Designing a minibinder against RimM

The target is ribosome maturation factor RimM from Clostridia.

Target sequence: MREYITIGKVLCPWGVKGQVKVEPLTDDITRYQKLKSIFVEEDSALKAYDVESVIFLKKRFVVLKLQGIDTVDSAESFRDRYIMVHRKDAVKLPEGHYFICDIIGMEVYNEEDGTLLGRIKDVMKTGANDVYVVELESGRELLIPAIREVVKSIDIENKKMAVKLMEGML

Starting binder: NKLSKKERRIIKRALLEELRGLYDVVLEERERKGKDDSLDEFLNKIKKKAKKGVKKLGLSPEIQKEIEDMIDFFVKVMLGGEPLQ

Here is the predicted structure of the unmutated complex.
Amino acid sequence: MREYITIGKVLCPWGVKGQVKVEPLTDDITRYQKLKSIFVEEDSALKAYDVESVIFLKKRFVVLKLQGIDTVDSAESFRDRYIMVHRKDAVKLPEGHYFICDIIGMEVYNEEDGTLLGRIKDVMKTGANDVYVVELESGRELLIPAIREVVKSIDIENKKMAVKLMEGML
Amino acid sequence: NKLSKKERRIIKRALLEELRGLYDVVLEERERKGKDDSLDEFLNKIKKKAKKGVKKLGLSPEIQKEIEDMIDFFVKVMLGGEPLQ
Repeated sequence: MREYITIGKVLCPWGVKGQVKVEPLTDDITRYQKLKSIFVEEDSALKAYDVESVIFLKKRFVVLKLQGIDTVDSAESFRDRYIMVHRKDAVKLPEGHYFICDIIGMEVYNEEDGTLLGRIKDVMKTGANDVYVVELESGRELLIPAIREVVKSIDIENKKMAVKLMEGML
Repeated sequence: NKLSKKERRIIKRALLEELRGLYDVVLEERERKGKDDSLDEFLNKIKKKAKKGVKKLGLSPEIQKEIEDMIDFFVKVMLGGEPLQ
């Protein structure tokens, strides 16, 4: 299991004092209320940033002010980056829920015949069920809805997911 | 004319992003008006708004139909499917 849990993705700078607008990648956005620090991967290493303030936007986005990030230009460098916390500091997930970082990189197999379809490279939020983006060997993308009819098993420890293919997914 | 496989892939991702935005818009409207629509009524509003937007693009009837079929699939499966939990 990974030591760090992804909790959001930075969309863009927000305001003029270096705040960043974050799309939460957790089901419970209120986890951000007591957030003290985050980690961001910067090329080859994780860097810690203390959180100075948290603002909630329409119960969908979070605005963070990070210590030391005080200008629009410095906030711009965070665009499209993922923010993380230590697993020990992550919220406890109900059964059947998964952290995004535990899903990304999974090998996806066709449940019917056991063949390898590809590896999950991204997770998209839709307001309802998540969509797992699988890169196929052909270079095409397979979109897997995170629903009971399609996702038949998830093995976090071995990084494997079995899915039932449906017309329209390719 | 039909969409190429590459075009279908690009359009599918764009549609999912658009449907997410519409989901939020329709949800906010429902909350503001205090209506208690069924799931089917809620999803049909999203589907209708998405198809209305596609119609404005002036695409060929065949391509428009393909995209509308994608919308039907995504609303039924991605938005309306039974969650894992």

All structures and outcomes here are computed predictions about the interface, not measurements.

Problem: The binder's Met78, in helix 3, lies against the target's Val131 and Pro145 and hydrogen-bonds to Asn129 through its backbone. With Met78 swapped to Tyr, is the design expected to hold the target more tightly or more loosely?

Solution: Far more tightly, by prediction, and this design becomes the reference. Tyr78 keeps those neighbours, adds the target's Leu143 and hydrogen-bonds to its backbone. The ring probably fills a hydrophobic patch while the hydroxyl anchors it.

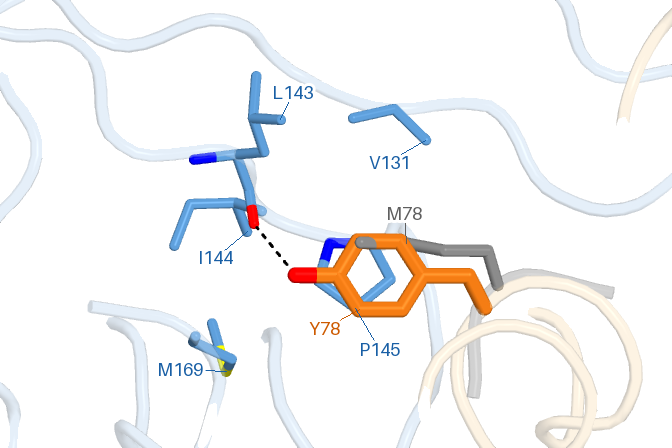
Met78 to Tyr near the target's Val131, Leu143 and Pro145, with the old side chain gray, the new orange and target residues blue. These views use one predicted model apiece and draw its polar contacts as dashes; a bond that most other predictions lack is treated as absent in the text.

Problem: In helix 3, Phe73 covers the target's Glu167, Gly168 and Met169, and Leu79 touches its Ala128. How do Phe73 to Leu and Leu79 to Arg look?

Solution: Poor; predicted binding deteriorates sharply, and no reliable complex emerges. Losing a flat ring or putting charge on a nonpolar contact could each be responsible.

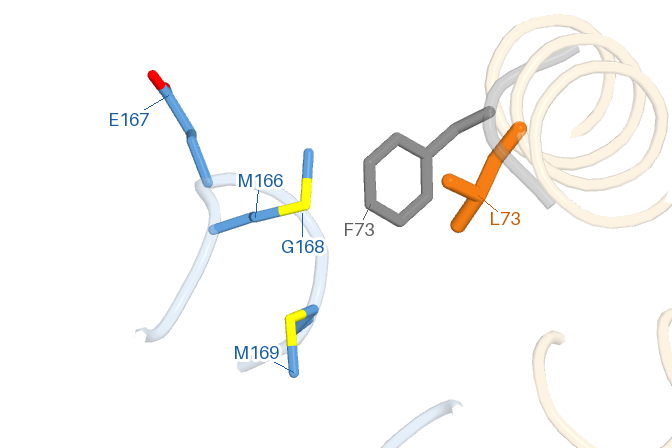
Phe73 to Leu, overlaid on the earlier pose, beside target residues Glu167 to Met169.

Problem: Arg13 in helix 1 forms a salt bridge with the target's Glu141 and touches Met124 and Leu143. Val77 in helix 3 meets the target's Met166, while Gln85 in the tail loop only grazes the surface. What follows from Arg13 to Thr, Val77 to Ile and Gln85 to Tyr?

Solution: Predicted binding weakens. Ile77 keeps its partner and Tyr85 gains the target's His97 and Asp130, but Thr13 cannot form the salt bridge, a plausible cost.

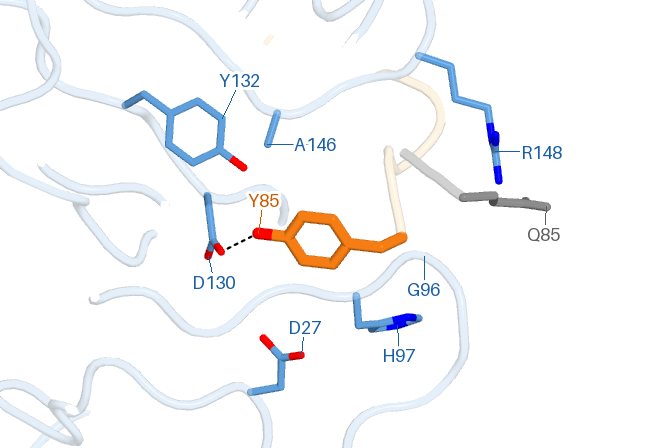
Gln85 to Tyr near the target's His97 and Asp130.

Problem: Leu79 touches the target's Ala128, and Leu84 in the tail rests on its Ala146, Ile147 and Val151. With Leu79 to Phe and Leu84 to Phe, is the design predicted to bind better or worse than the reference?

Solution: Better, in the model, and we have a new reference. Phe79 adds the target's Thr126, while Phe84 extends to Tyr98 and Ile154 and makes a backbone hydrogen bond with Ala146. Fuller hydrophobic packing may explain the gain, which belongs to the pair.

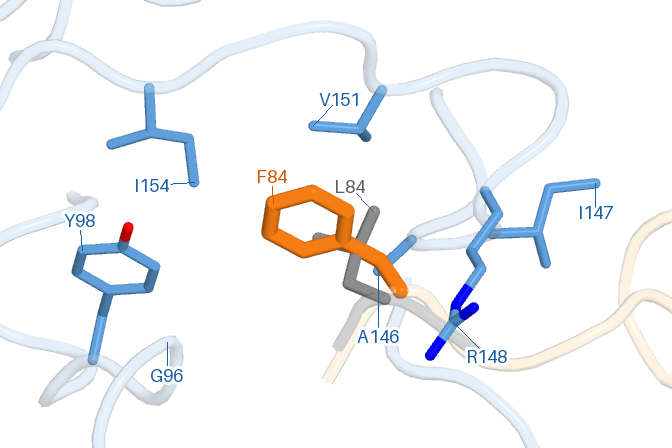
Leu84 to Phe among the target's Tyr98, Ile147, Val151 and Ile154.

Problem: In helix 1, Arg13 pairs with the target's Glu141 and Asp24 with its Arg60, while Phe73 covers the target's Glu167 to Met169. How do Arg13 to Asn, Asp24 to Gly and Phe73 to Leu look?

Solution: Poor; expected binding falls steeply, with no dependable pose. The swaps remove the charges behind those salt bridges along with an aromatic ring, so the blame cannot be divided.

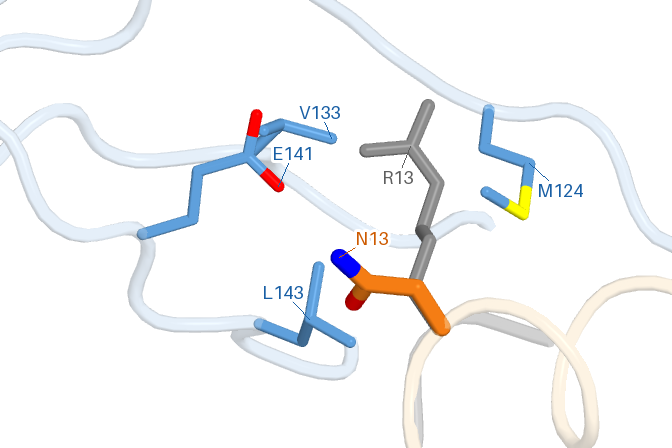
Arg13 to Asn, overlaid on the earlier pose, near the target's Glu141 and Leu143.

Problem: Lys12 in helix 1 hydrogen-bonds to the target's backbone at Gly168 and Leu170, Tyr78 does so at Leu143, and Gln85 at Tyr98. What consequence do Lys12 to Tyr, Tyr78 to Trp and Gln85 to Arg have?

Solution: Predicted binding becomes much weaker, and the binder cannot be placed with confidence. These hydrogen bonds may depend on side-chain length and shape, and Trp lacks the tyrosine hydroxyl.

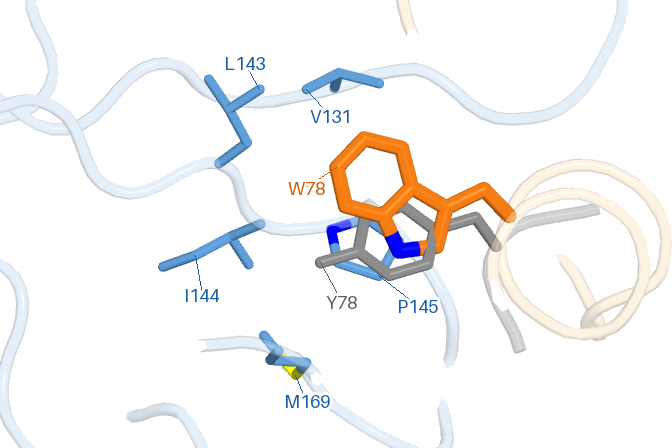
Tyr78 to Trp near the target's Val131, Leu143 and Pro145.

Problem: Arg13 reaches the target's Met124, Glu141 and Leu143. With Arg13 to Ser alone, does the modelled design bind better or worse than the reference?

Solution: Worse; computed binding drops. Ser13 only brushes the target's Leu143, suggesting that arginine's charge and reach both help in this setting.

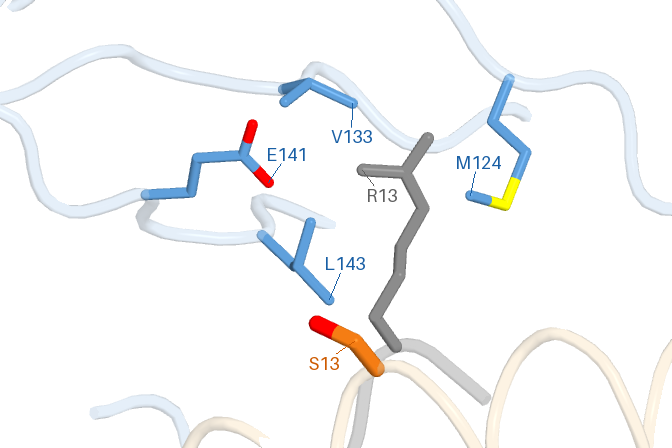
Arg13 to Ser near the target's Met124, Glu141 and Leu143.

Problem: Arg20 in helix 1 contacts the target's Lys125 and Thr126 but sits near its like-charged Arg60. Phe84 fills the hydrophobic patch around the target's Ile147, and Gln85 meets His97 and Tyr98. How do Arg20 to Val, Phe84 to Tyr and Gln85 to Phe look?

Solution: Unremarkable, with predicted binding about unchanged. Val20 keeps the target's Thr126, Tyr84 keeps much of the patch and Phe85 keeps His97. Relief of charge repulsion may offset the lost contacts.

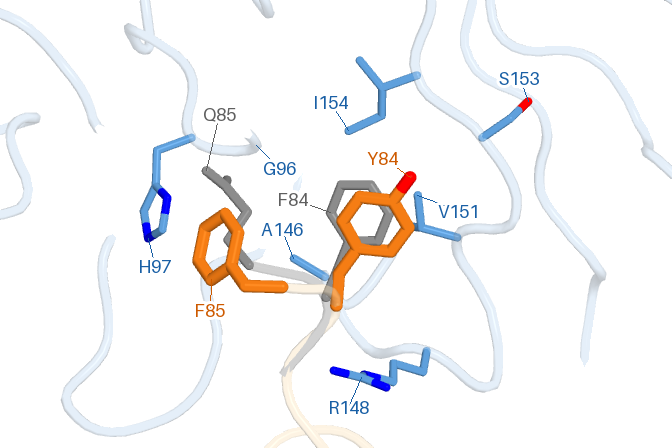
Phe84 to Tyr and Gln85 to Phe near the target's His97, Val151 and Ile154.

Problem: Phe73 lies across the target's Glu167, Gly168 and Met169. What consequence does Phe73 to Trp have?

Solution: Modelled binding weakens. Trp73 loses the target's Glu167, and the binder's Lys12 loses its hydrogen bond to the target's Leu170. The larger ring probably fits this loop less well.

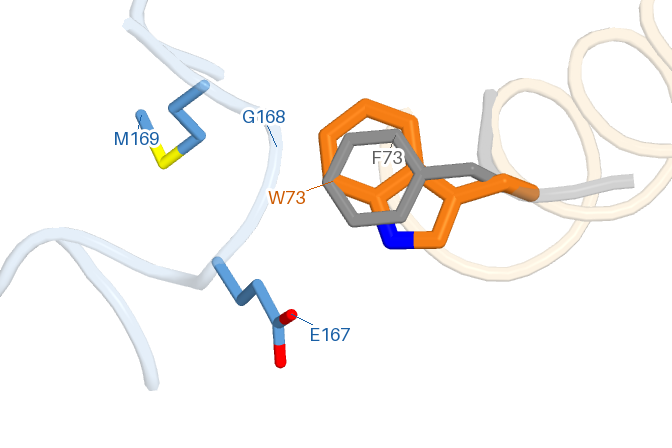
Phe73 to Trp beside the target's Glu167, Gly168 and Met169.

Problem: Tyr78 sits on the target's Leu143 and Pro145, Phe79 on Thr126 and Ala128, and Phe84 around Ile147. Should we expect a better or worse binder from Tyr78 to Gly, Phe79 to Leu and Phe84 to Leu?

Solution: Far worse, by prediction, with no trustworthy pose. Both leucines were tolerated earlier, which casts suspicion on Gly78, since glycine offers no side chain and destabilizes helices.

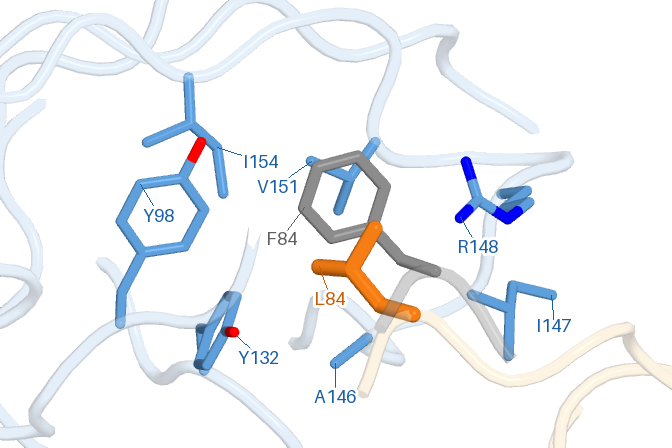
Phe84 to Leu near the target's Tyr98, Ile147 and Val151.

Problem: Asp24 pairs with the target's Arg60. In the tail, Pro83 bonds through its backbone to the target's Arg148, and Gln85 meets His97 and Tyr98. How do Asp24 to Gln, Pro83 to Leu and Gln85 to Ser look?

Solution: Poor; predicted binding deteriorates greatly. Gln24 and Ser85 make no lasting contact, and Leu83 moves to the target's Ala128. The binder's Glu82 and Phe84 lose backbone hydrogen bonds, so a displaced tail probably compounds the missing salt bridge.

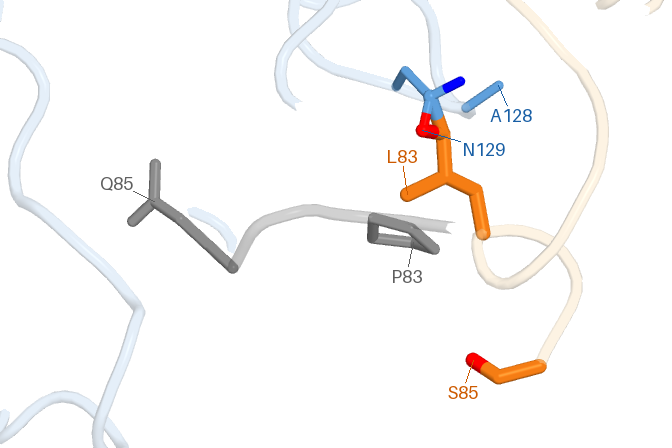
Pro83 to Leu and Gln85 to Ser, with the old binder overlaid on the new pose, near the target's Ala128 and Asn129.

Problem: Pro83 makes a backbone hydrogen bond to the target's Arg148. What follows from Pro83 to Glu alone?

Solution: Expected binding becomes weaker. Glu83 merely skims the surface, Phe84 loses packing on the target's Ala146, and Gln85 loses its bond to Tyr98. Proline's rigidity likely holds the tail in register.

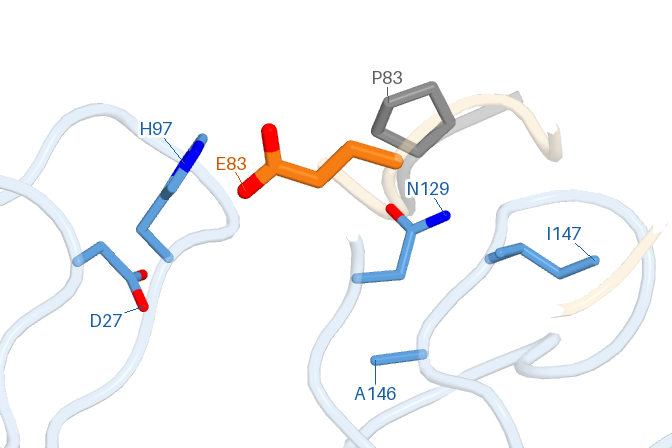
Pro83 to Glu near the target's His97, Asn129 and Ala146.

Problem: In helix 1, Glu17 grazes the target's Met124, while Tyr23 lies on Gly127 and Ala128 and hydrogen-bonds to the Gly127 backbone. Is a design with Glu17 to Asp and Tyr23 to Gln predicted to bind better or worse than the reference?

Solution: Far worse, in the prediction. Asp17 remains marginal, and Gln23 bonds to the target's Thr126 backbone but loses the packing. The missing ring is the likelier cause, although aspartate also suits helices less well.

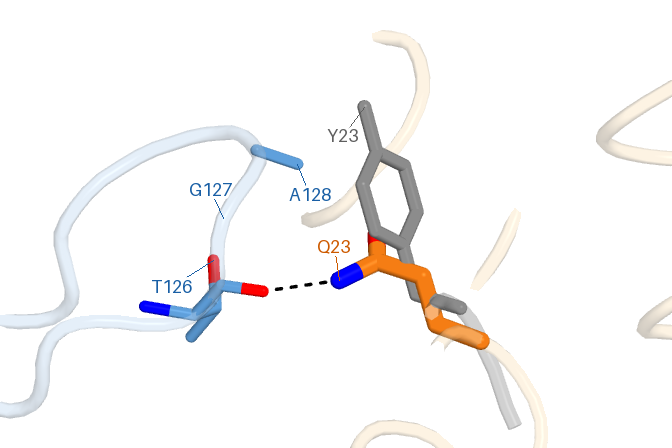
Tyr23 to Gln beside the target's Thr126, Gly127 and Ala128.

Problem: Arg20 sits by the target's Arg60, Lys125 and Thr126, Lys35 is in a binder loop without steady contact, and Phe79 touches the target's Thr126 and Ala128. How do Arg20 to Trp, Lys35 to Leu and Phe79 to Leu look?

Solution: Promising; predicted binding improves, and this becomes the reference. Trp20 spreads over the target's Met124, Thr126 and Val131, Leu35 stays unengaged and Leu79 keeps Ala128. Trading repulsion for packing at position 20 is a plausible explanation, though not isolated. Meanwhile, Arg13 loses its salt bridge.

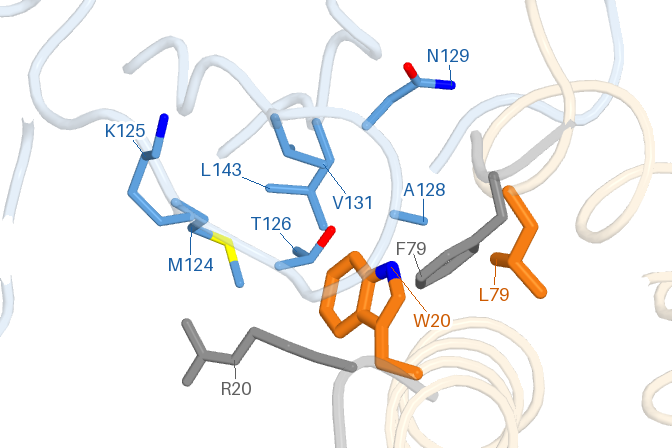
Arg20 to Trp and Phe79 to Leu near the target's Met124, Thr126, Ala128 and Val131.

Problem: Leu35 has no steady partner, Tyr78 now hydrogen-bonds to the target's backbone at Leu143 and Leu170, and Phe84 packs around Ile147. What consequence do Leu35 to Lys, Tyr78 to Met and Phe84 to Leu have?

Solution: Computed binding becomes much weaker, and no convincing complex forms. Giving up both aromatic anchors probably matters most.

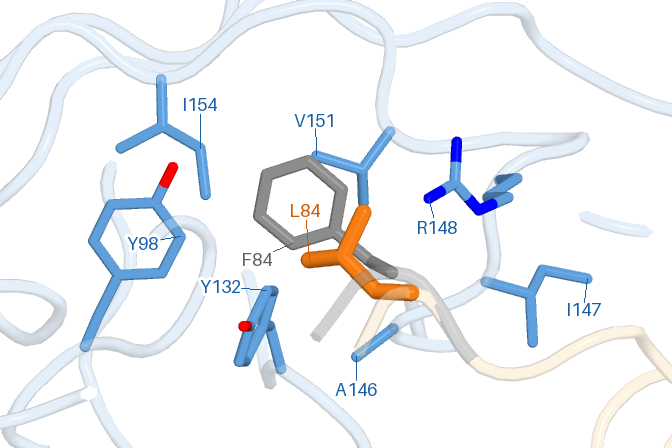
Phe84 to Leu among the target's Tyr98, Val151 and Ile154.

Problem: Arg13 now rests on the target's Leu143 and Leu170, while Lys33, also in helix 1, has no steady contact. Should we expect a better or worse binder from Arg13 to Ser and Lys33 to Glu?

Solution: Neither; the prediction is about the same. Ser13 scarcely reaches the target's Leu170, and Glu33 stays unengaged, so both positions appear tolerant here.

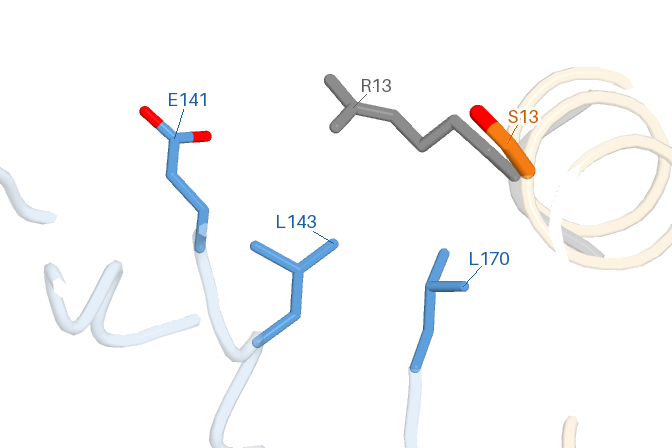
Arg13 to Ser near the target's Leu143 and Leu170.

Problem: With Arg13 on the target's Leu143 and Leu170, how does Arg13 to Ser look by itself?

Solution: Unremarkable, with modelled binding essentially unchanged. Ser13 again only brushes the target's Leu170. The same swap hurt earlier, probably because there was then a salt bridge to lose.

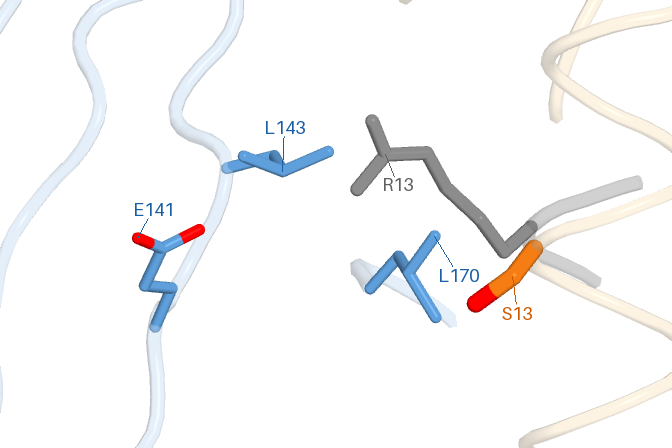
Arg13 to Ser beside the target's Glu141, Leu143 and Leu170.

Problem: Tyr23 covers the target's Gly127 and Ala128, and Val77 touches its Pro145 and Met166. What consequence do Tyr23 to His and Val77 to Tyr have?

Solution: Little; predicted binding stays about level. His23 keeps the target's Ala128, while Tyr77 trades Pro145 for Ile147 and bonds to Asn129 through its backbone. Histidine may preserve enough ring packing, or gains and losses may cancel.

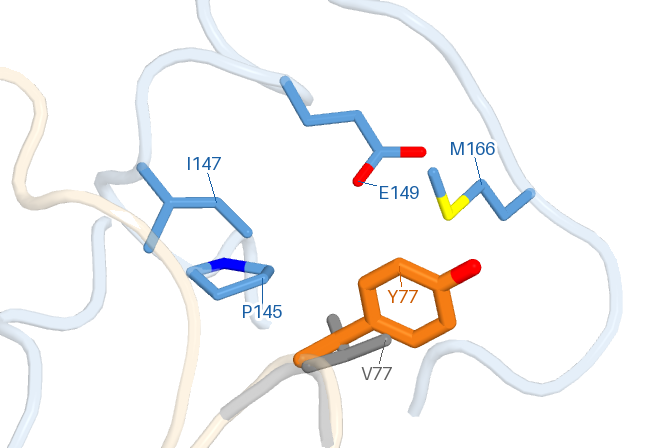
Val77 to Tyr near the target's Pro145, Ile147 and Met166.

The best design is the current reference, which carries Arg20 to Trp, Lys35 to Leu, Met78 to Tyr and Leu84 to Phe. It is predicted to bind far better than the start, with a confidently modelled interface.

Final binder: NKLSKKERRIIKRALLEELWGLYDVVLEERERKGLDDSLDEFLNKIKKKAKKGVKKLGLSPEIQKEIEDMIDFFVKVYLGGEPFQ

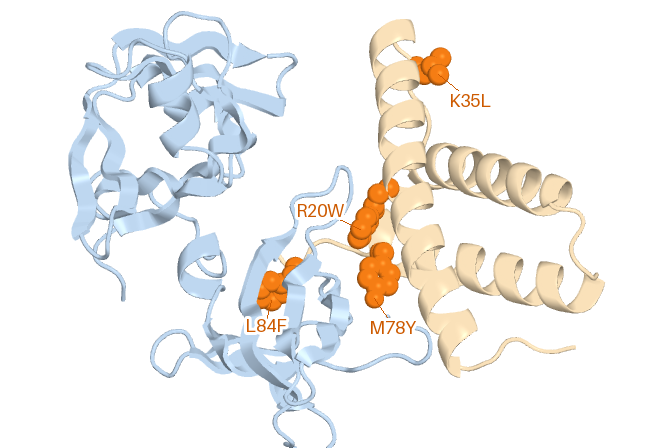
The final complex, with the target pale blue, the binder pale orange and side chains that differ from the start as orange spheres.

What does this target want? The predictions favor aromatic side chains on its nonpolar patches. The clearest case is binder Tyr78, which packs on the target's Leu143 and Pro145 and hydrogen-bonds to nearby backbone. Binder Phe73 suits the target's Met166 to Met169 loop. With support only from combined swaps, the predictions also favor Phe84 against the target's Tyr98, Ile147, Val151 and Ile154, Trp20 over its Met124 and Val131, and a ring at position 23 beside its Ala128.

Around those anchors, they favor keeping Pro83 to shape the tail, Asp24 opposite the target's Arg60 and a nonpolar residue at 79. Arg13 seems to matter when it reaches the target's Glu141. They argue against enlarging Phe73 to Trp, replacing Pro83 and stripping the rings from the anchor positions.